Notebook: a 90-residue binder against an Uma2 family endonuclease

The target was an Uma2 family endonuclease from Agathobacter rectalis, possibly one domain of a longer protein. Its sequence: MCELPLTEQVHTIEEIYALPEEKRAELIDGQIYETEPPSILHQRISIALANKIADYIDSKKGNCKVFPAPLAVFLNNDNTTYVEPDISVICDNNKIDDRGCNGAPDMAIEIVSKSSQHMDYLIKLFKYRTAGVREYWIVNPMKRTVLVYIFGENEDSTQYVFEDDIPVGIYSDLTINLSELLN

The binder was a minibinder of 90 residues, largely helical. The starting design: MSLVEKIKSILEEIFQILAELWSIFDEDDDEQMNEVRAFTDEFAKLYMMVKNEDFKDEEELKEVLKKVRELLKIAKEAKKRYEEEEREKQ

Co-folded model of the target and the binder:
């Protein structure tokens, strides 16, 4: 119903793989969205978050796996949606094969840039929500905020600042303080 | 057109306006960012109610219709304000 309308041309995952190697793109409902190279700050945040979550999982001897981008996520198990979340936490290992993740990760984190705001705050919000992602973080380095969606009965977001101890909702006892991680 | 179909049509229109707002809002204006975020969260509540068929009767559908019409109006007014403010910065 509230899916993005398709343009005149519908593209497929095969067309993403046919792109020149130096180009990165995502495919949402058959529409290609080129991505830009990440900044240094983006990369610092990415590795800090991935390390924190991985250390937590190891400390609990858990089954979840965390992946930084690039990781192919075939979000709807169809030929028209292909995303590369900045960080994916996948707890159903049956979804993982040599290509990437087949279906929704349990948690997705996007680290926004100026050019990706409508993608991360609107388009991906609804694609992740409807695909079955359990928790979605939008990390804004420019505002130093983290917007957290825990998908379910309550559709409201919670906004945090980097100085907050941010609970990771898919876990009972993990908090993340980005200010401390980036120190 | 049924009430559900009317609501879905308005939701599609709201989604397009939200995409425009997220593209034109002033990133340095916390009030605009908070406004667009609030519109997005309200839209999500209405969207999920319809997607999940989370309504008991026609009276609830009429209330949802009223809410989506109101959200559409407010979002259009915000778009006008953001476009006007962007021109004034030129």
């Amino acid at each position: 119903m509230c899916e993005l309308p398709l343009t005149e041309q519908v593209h497929t995952i095969e067309e993403i793989y046919a792109l020149p190697e130096e180009k990165r793109a995502e495919l949402i409902d058959g529409q290609i969205y080129e991505t830009e190279p990440p900044s240094i700050l983006h990369q610092r945040i990415s590795i800090a978050l991935a390390n924190k979550i991985a250390d937590y999982i190891d400390s609990k001897k858990g089954n979840c796996k965390v992946f930084p981008a690039p990781l192919a996520v075939f979000l709807n198990n169809d030929n028209t949606t292909y995303v590369e979340p900045d960080i994916s936490v996948i707890c159903d290992n049956n979804k993982i094969d040599d290509r990437g993740c087949n279906g929704a990760p349990d948690m997705a984190i996007e680290i926004v840039s100026k050019s990706s705001q409508h993608m991360d705050y609107l388009i991906k919000l609804f694609k992740y929500r409807t695909a079955g992602v359990r928790e979605y973080w939008i990390v804004n380095p420019m505002k130093r905020t983290v917007l957290v969606y825990i998908f379910g009965e309550n559709e409201d977001s919670t906004q945090y600042v980097f100085e907050d101890d941010i609970p990771v909702g898919i876990y009972s006892d993990l908090t993340i303080n980005l200010s401390e991680l980036l120190n | 057109m049924s009430l559900v179909e009317k609501i879905k049509s308005i939701l599609e229109e709201i989604f397009q306006i939200l995409a425009e707002l997220w593209s034109i809002f002033d990133e340095d204006d916390d009030e605009q960012m908070n406004e667009v975020r609030a519109f997005t969260d309200e839209f999500a509540k209405l969207y999920m109610m319809v997607k999940n068929e989370d309504f008991k009767d026609e009276e609830e559908l009429k209330e949802v219709l009223k809410k989506v019409r109101e959200l559409l109006k407010i979002a259009k007014e915000a778009k006008k304000r953001y476009e006007e403010e962007e021109r004034e910065k030129q």

Everything below was computed: the structures were modelled, and each effect on binding was read from a calculated judgement of the interface, with no experiment behind it.

The starting design laid its first two helices against the target. The centre of the site was a target helix running from Lys114 to Thr130, flanked by strand residues such as Tyr149 and Gln159 and by loop residues near Met1, Lys143 and Asp156. From binder helix 1, Phe15, Leu18 and Trp22 met the target's Leu122, and Trp22 also touched His118 and Tyr121. In the loop between the helices, Phe25 lay against Gln117, while Glu27 reached Lys114 and Gln117. On helix 2, Asp30 formed a salt bridge with Lys143, Met33 contacted Tyr121 and Lys143, Phe43 and Ala44 lay on Phe126, and Lys45 paired with Asp156. This design served as the first parent, the running best against which each variant was compared.

The first variant carried four mutations: Ala19Ser, Glu27Asp, Lys51Tyr and Glu53Asn. Binding affinity following them was predicted to turn out lower, and the parent stayed. On helix 1, Ser19 gained a hydrogen bond to the target's His118, where Ala19 had made only marginal contact. In the loop, Asp27 still touched Lys114 but lost Gln117 and the backbone hydrogen bond to Lys143. On helix 2, Tyr51 lost the contact that Lys51 had made with Thr130. Residue 53 faced no target residue before or after. The shorter side chain of aspartate may explain the lost reach at 27, but the four mutations were not separated.

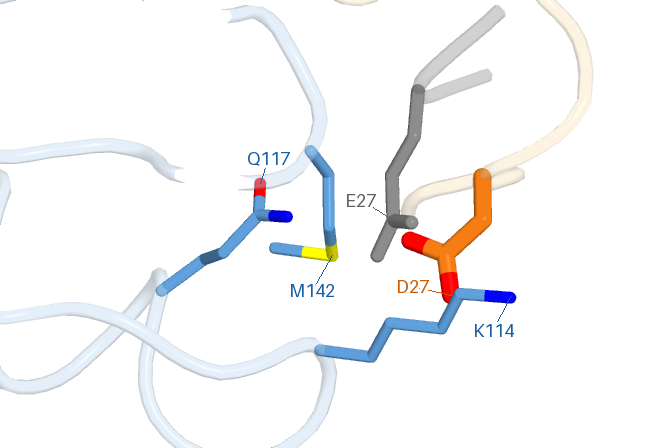
Glu27Asp in the binder loop, with the old side chain in gray, the new one in orange and the target's Lys114, Gln117 and Met142 in blue. Each close-up shows one of several predicted models, with close polar atoms joined by dashes; some don't hold up in repeat predictions, and the text doesn't count them.

The next variant made one mutation, Phe25Ala, in the loop after helix 1. With it applied, binding to the target was presumably reduced, so the parent was kept. Phe25 had lain against the target's Gln117, and Ala25 scarcely reached it. Further along, Met33 lost its contacts with Tyr121 and Lys143, while Tyr47 gained a hydrogen bond to the backbone of Cys2. The likely reason is size: alanine is too small to replace the surface that the phenyl ring covered.

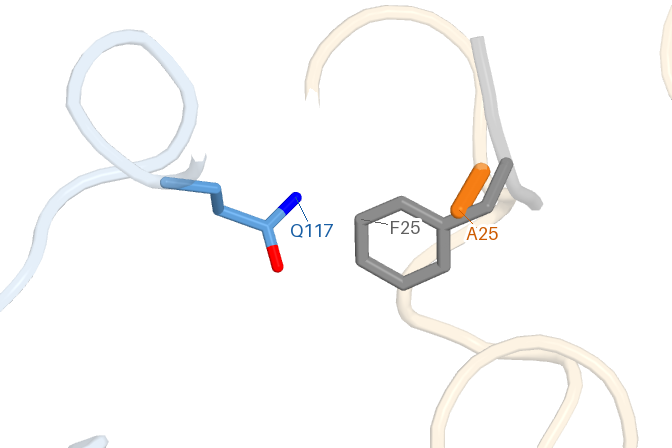
Phe25Ala in the binder loop, beside the target's Gln117.

Glu27Gln came next, again alone and in the loop. The binder was changed by this mutation, and what was expected to follow for binding was no net effect; the parent remained as it was. Gln27 kept the contacts with the target's Lys114 and Gln117 and the backbone hydrogen bond to Lys143. The side chain's hydrogen bond to Gln117 gave way to one to the backbone of Lys114. Glutamine is nearly the same size as glutamate but uncharged, which suggests that the negative charge mattered little here.

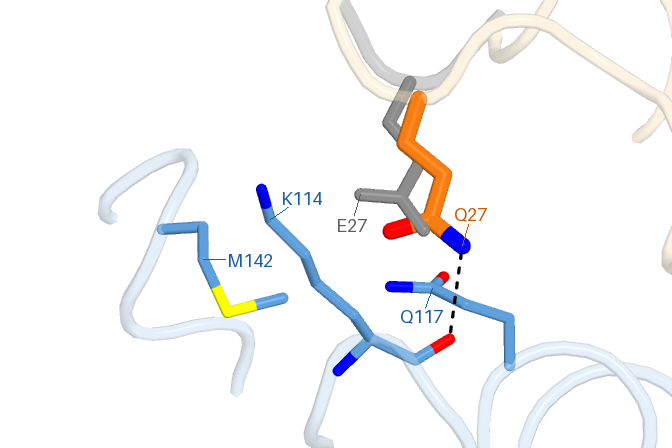
Glu27Gln in the binder loop, with the target's Lys114, Gln117 and Met142.

The following variant joined Ala19Tyr on helix 1 to Glu27Ser in the loop. Here the pair was predicted to raise binding, and the variant became the new parent, carrying Tyr19 and Ser27 forward. Tyr19 contacted the target's His118, Leu122 and Ile123, where Ala19 had hardly touched the first two. Ser27 gave up the side-chain contacts with Lys114 and Gln117 but kept its backbone hydrogen bond to Lys143. The larger aromatic surface at 19 is a plausible source of the gain, though the two mutations were never tested apart.

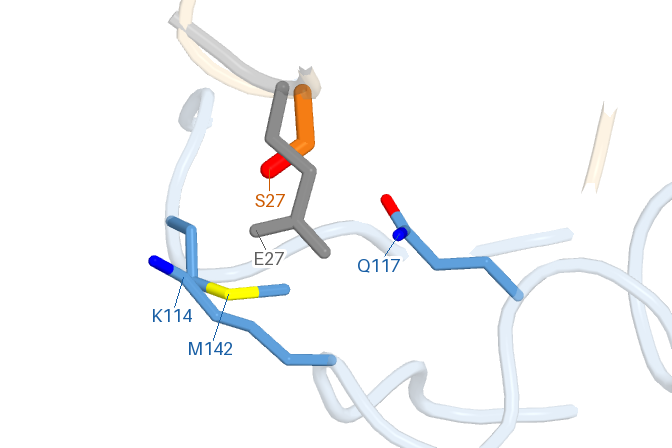
Glu27Ser in the binder loop, with the target's Lys114, Gln117 and Met142.

Glu12Leu on helix 1 and Asp30Val at the start of helix 2 were then made together. Here is what they did to this binder, by prediction: they lowered its affinity by a large margin. The parent stood. Leu12 gained contact with the target's Pro5, where Glu12 had made none, but Val30 lost the salt bridge to Lys143. The whole binder also settled differently: Asp26 formed a new salt bridge with Lys114, while Asp41 lost its hydrogen bond to Ser157 and Met48 its contact with Arg129. Valine carries no charge to pair with Lys143, which may be part of the cause, but the shift and the double change blur the picture.

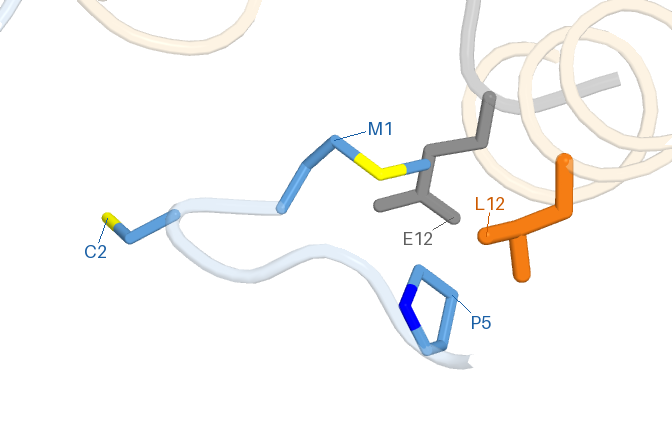
Glu12Leu on binder helix 1, near the target's Met1, Cys2 and Pro5.

The next variant combined Gln16Val on helix 1 with Thr40Ser, Ala44Pro and Lys45Pro on helix 2. Binding affinity following this set was predicted to turn out far lower, and the parent was retained. In the parent, Ala44 lay on the target's Phe126, Lys45 held a salt bridge with Asp156, Thr40 made only slight contact and Gln16 no steady one. The model could not place the variant reliably, so its new contacts cannot be read. Proline tends to break helices, and two in a row within helix 2 probably did harm, though the other two mutations cannot be excluded.

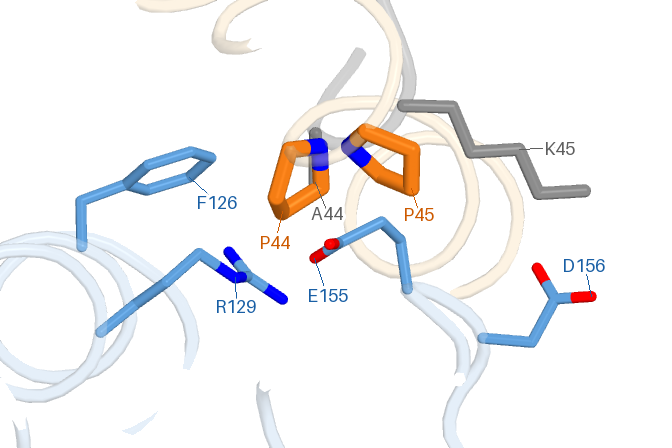
Ala44Pro and Lys45Pro on binder helix 2, laid onto the earlier design's pose, with the target's Phe126, Arg129, Glu155 and Asp156.

Ala44Leu was made alone, at the same helix 2 position. With it applied, binding to the target was presumably enhanced, and Leu44 entered the new parent. Ala44 had touched only the target's Phe126; Leu44 reached Leu125, Phe126, Arg129, Tyr149 and Glu155. Nearby, Asp41 gained contact with Tyr149. Since nothing else was changed, the gain belongs to this mutation, probably because leucine's larger nonpolar side chain covers more of the target.

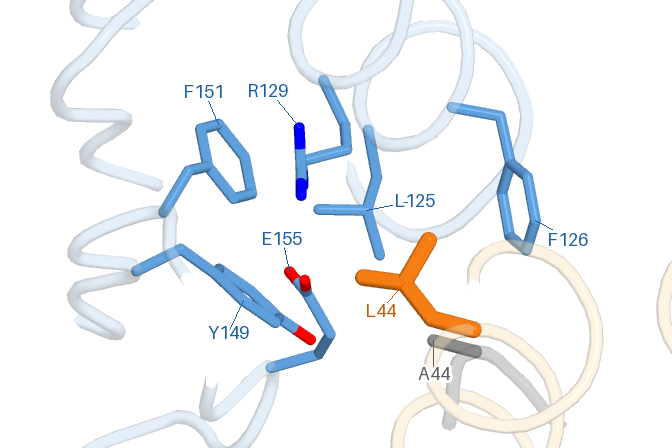
Ala44Leu on binder helix 2, with the target's Leu125, Phe126, Arg129, Tyr149, Phe151 and Glu155.

Two neighbours on helix 2 were changed next, Phe43Asp and Leu44Ile. The binder was changed by both, and what was expected to follow for binding was severe impairment; the parent was left alone. In it, Phe43 lay on the target's Phe126 and Leu44 had its broad set of contacts. No trustworthy placement emerged for the variant, so the contacts of Asp43 and Ile44 are unknown. A charged aspartate is a poor replacement for phenylalanine beside Phe126, which may account for much of the loss, but the share due to isoleucine is unresolved.

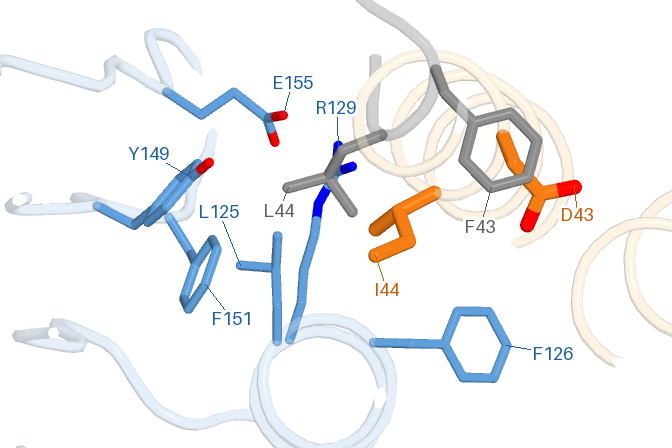
Phe43Asp and Leu44Ile on binder helix 2, with the target's Leu125, Phe126, Arg129, Tyr149, Phe151 and Glu155.

A wider variant followed: Phe15Met on helix 1, with Arg37Trp, Lys45His and Met48Tyr on helix 2. Here the four together were predicted to lower binding strongly, and none was carried forward. Met15 kept only a trace of the contact with the target's Leu122. Trp37 still met Leu147 but lost Gln159; His45 lost Glu155 and the salt bridge to Asp156; Tyr48 lost Arg129 and Glu155. The binder's placement shifted, and Met33 came away from Tyr121. Loss of the charge pairing at 45 may have contributed, but no single mutation can be blamed.

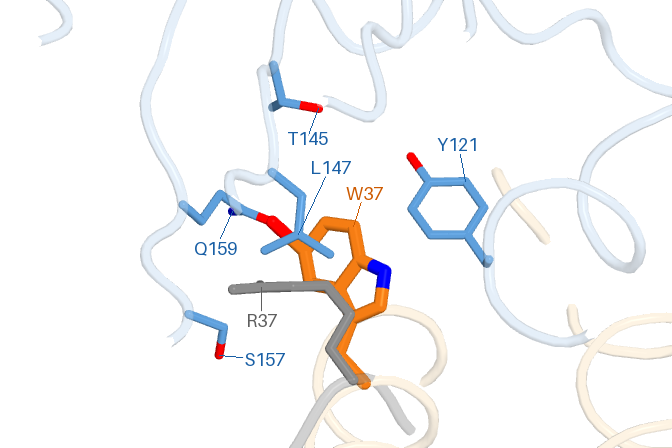
Arg37Trp on binder helix 2, with the target's Tyr121, Thr145, Leu147, Ser157 and Gln159.

Phe15Met returned in another set, with Ser23Leu at the end of helix 1 and Met33Phe and Asn34Tyr on helix 2. Here is what the set did to this binder, by prediction: it raised affinity, and all four mutations passed into the new parent. Met15 contacted the target's Cys2, Leu122 and Phe126. Leu23 lay on His118, which Ser23 had only grazed. Phe33 kept Tyr121 and Lys143, and Tyr34 gained a hydrogen bond and close contact with Gln159. Asp41 lost its hydrogen bond to the backbone of Ser157 but no longer sat near the like-charged Asp156. Added nonpolar and aromatic surface is a reasonable explanation, with the shares unassigned.

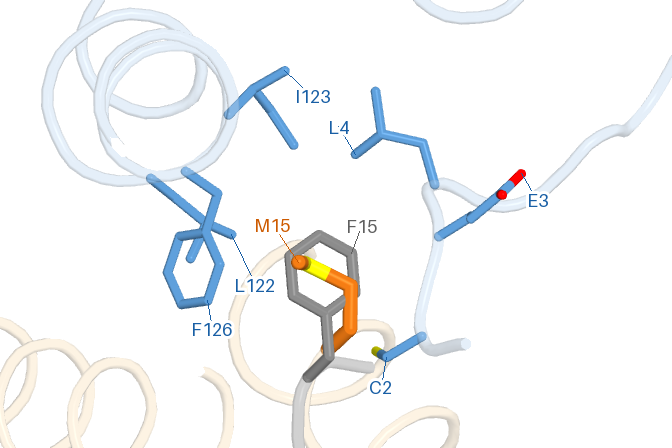
Phe15Met on binder helix 1, with the target's Cys2, Glu3, Leu4, Leu122, Ile123 and Phe126.

Next came Gln16Arg and Leu23Tyr on helix 1 with Tyr47Arg and Lys51Arg on helix 2. Binding affinity following these was predicted to turn out lower, and the parent held. Tyr23 kept contact with the target's His118 and added a hydrogen bond to it. Arg51 kept Thr130. Arg47, however, retained Phe126 but lost Met1 and Cys2, and Met15 lost Phe126. Gln16 had only brushed Pro5, and Arg16 made no steady contact. Exchanging an aromatic ring for a charged chain at 47 may have weakened this nonpolar patch, though the mutations came together.

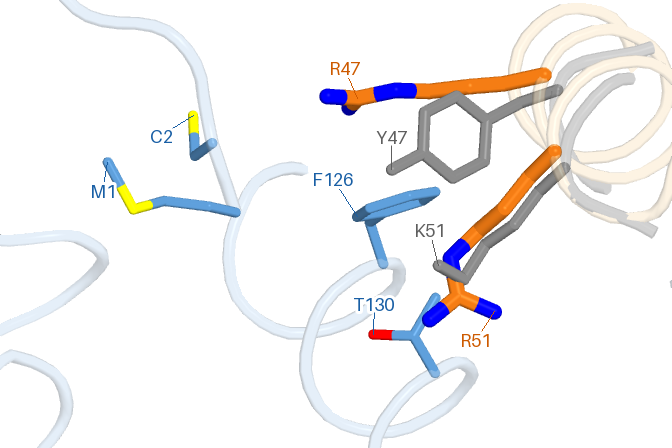
Tyr47Arg and Lys51Arg on binder helix 2, with the target's Met1, Cys2, Phe126 and Thr130.

Met15Phe, Ser27Glu and Tyr34Asn, which restored starting residues, were then combined with Phe43Trp. With these applied, binding to the target was presumably maintained, and the parent was not replaced. Phe15 touched Cys2, Leu4, Leu122 and Ile123 of the target. Glu27 regained Gln117 but lost the backbone hydrogen bond to Lys143. Asn34 nearly lost Gln159, while Trp43 kept Phe126 and added Cys2. Gains and losses may have balanced, as tryptophan is also a large aromatic residue, but the contacts do not settle it.

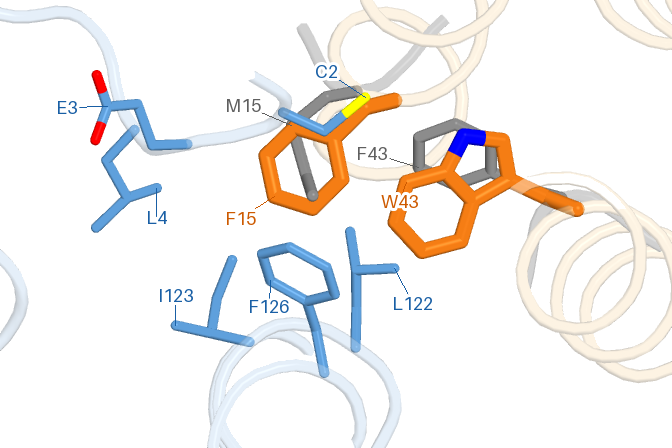
Met15Phe and Phe43Trp in the binder, with the target's Cys2, Glu3, Leu4, Leu122, Ile123 and Phe126.

Leu11Asn was a single mutation on helix 1. The binder was changed by it, and what was expected to follow for binding was no net effect, so Leu11 stayed in the parent. Leu11 had made only faint contact with the target's Cys2, and Asn11 made none that was steady. The position probably lies too far out for its polarity to count.

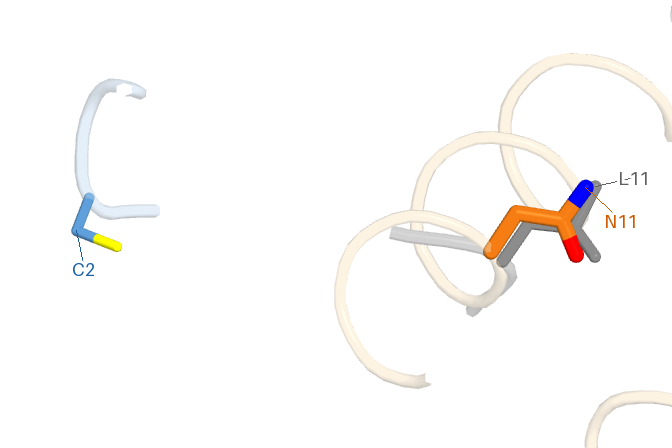
Leu11Asn on binder helix 1, near the target's Cys2.

Phe33Asn, also alone, fell on helix 2. Here it was predicted to lower binding strongly, and the parent kept Phe33. Phe33 had lain against the target's Tyr121 and Lys143; Asn33 held neither. Trp22 also lost Gln117, and Tyr34 lost Gln159, while Asp41 moved close to the like-charged Asp156 and bonded to the backbone of Ser157. Asparagine is smaller and polar, so it probably could not replace the aromatic contact with Tyr121.

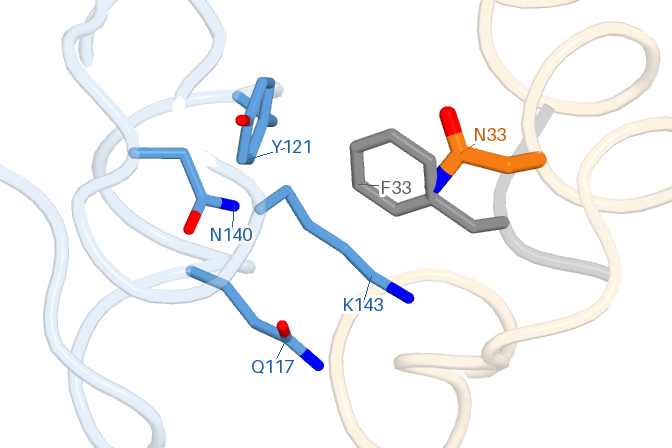
Phe33Asn on binder helix 2, with the target's Gln117, Tyr121, Asn140 and Lys143.

Glu12Ala on helix 1, Lys51Tyr on helix 2, Asp57Ser in a loop and Val68Ile on helix 3 made up the following variant. Here is what they did to this binder, by prediction: they kept its affinity unchanged, and the parent stood. Glu12 had only skimmed the target's Met1 and Cys2, and Ala12 made no steady contact. Tyr51 still lay on Thr130, as Lys51 had. Residues 57 and 68 touched nothing on the target in either form. With the one firm contact preserved, little change seems reasonable.

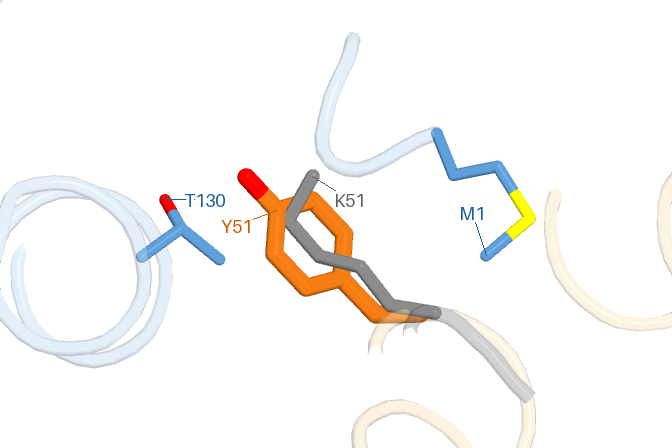
Lys51Tyr on binder helix 2, with the target's Met1 and Thr130.

The best design overall was therefore the parent that took in Phe15Met, Ser23Leu, Met33Phe and Asn34Tyr, on top of Ala19Tyr, Glu27Ser and Ala44Leu. Its binding was predicted to be far stronger than that of the starting design. The final sequence: MSLVEKIKSILEEIMQILYELWLIFDSDDDEQFYEVRAFTDEFLKLYMMVKNEDFKDEEELKEVLKKVRELLKIAKEAKKRYEEEEREKQ

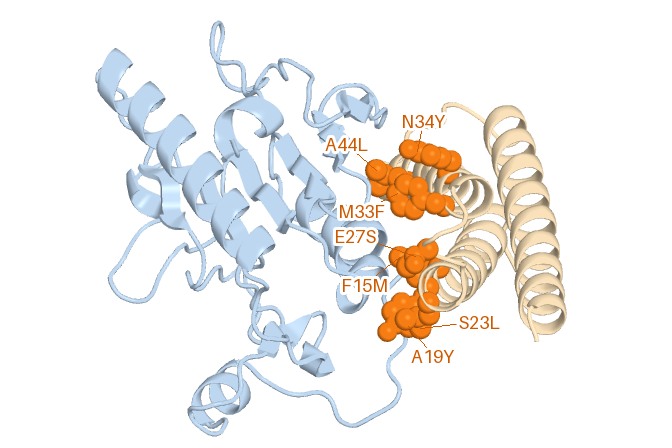
The whole final complex, with the target in pale blue, the binder in pale orange and the side chains that differ from the start as orange spheres.

Taken together, the predictions favor a binder that covers the target's helix from His118 to Arg129 with nonpolar and aromatic side chains. The clearest evidence came from single mutations. Position 44 favored leucine over alanine, and position 25 favored phenylalanine over alanine. Position 33 needed a side chain that holds Tyr121: phenylalanine did, while asparagine cost a great deal. Trp22 and Leu18 lay on the same helix throughout but were never varied.

Other preferences are less certain because mutations came together. Tyrosine at 19 and leucine at 23 appeared in improved designs. Position 43 seems to want a large aromatic residue, since tryptophan was tolerated in a group and aspartate appeared in a failing pair. Methionine and phenylalanine at 15 were not distinguished, nor was the value of tyrosine at 34 established. At the edges, Asp30 facing Lys143 and Lys45 facing Asp156 are charge pairs worth keeping, as the variants that lost them fared much worse, though never through that change alone.

Position 27 tolerated glutamine, and serine or glutamate within groups, so its side chain looks adaptable. Positions 11, 12 and 51 also offered room for change, though not for every substitution in every combination. The predictions advise against prolines within helix 2, a charge in place of Phe43, and small or polar replacements where a side chain covers Gln117 or Tyr121.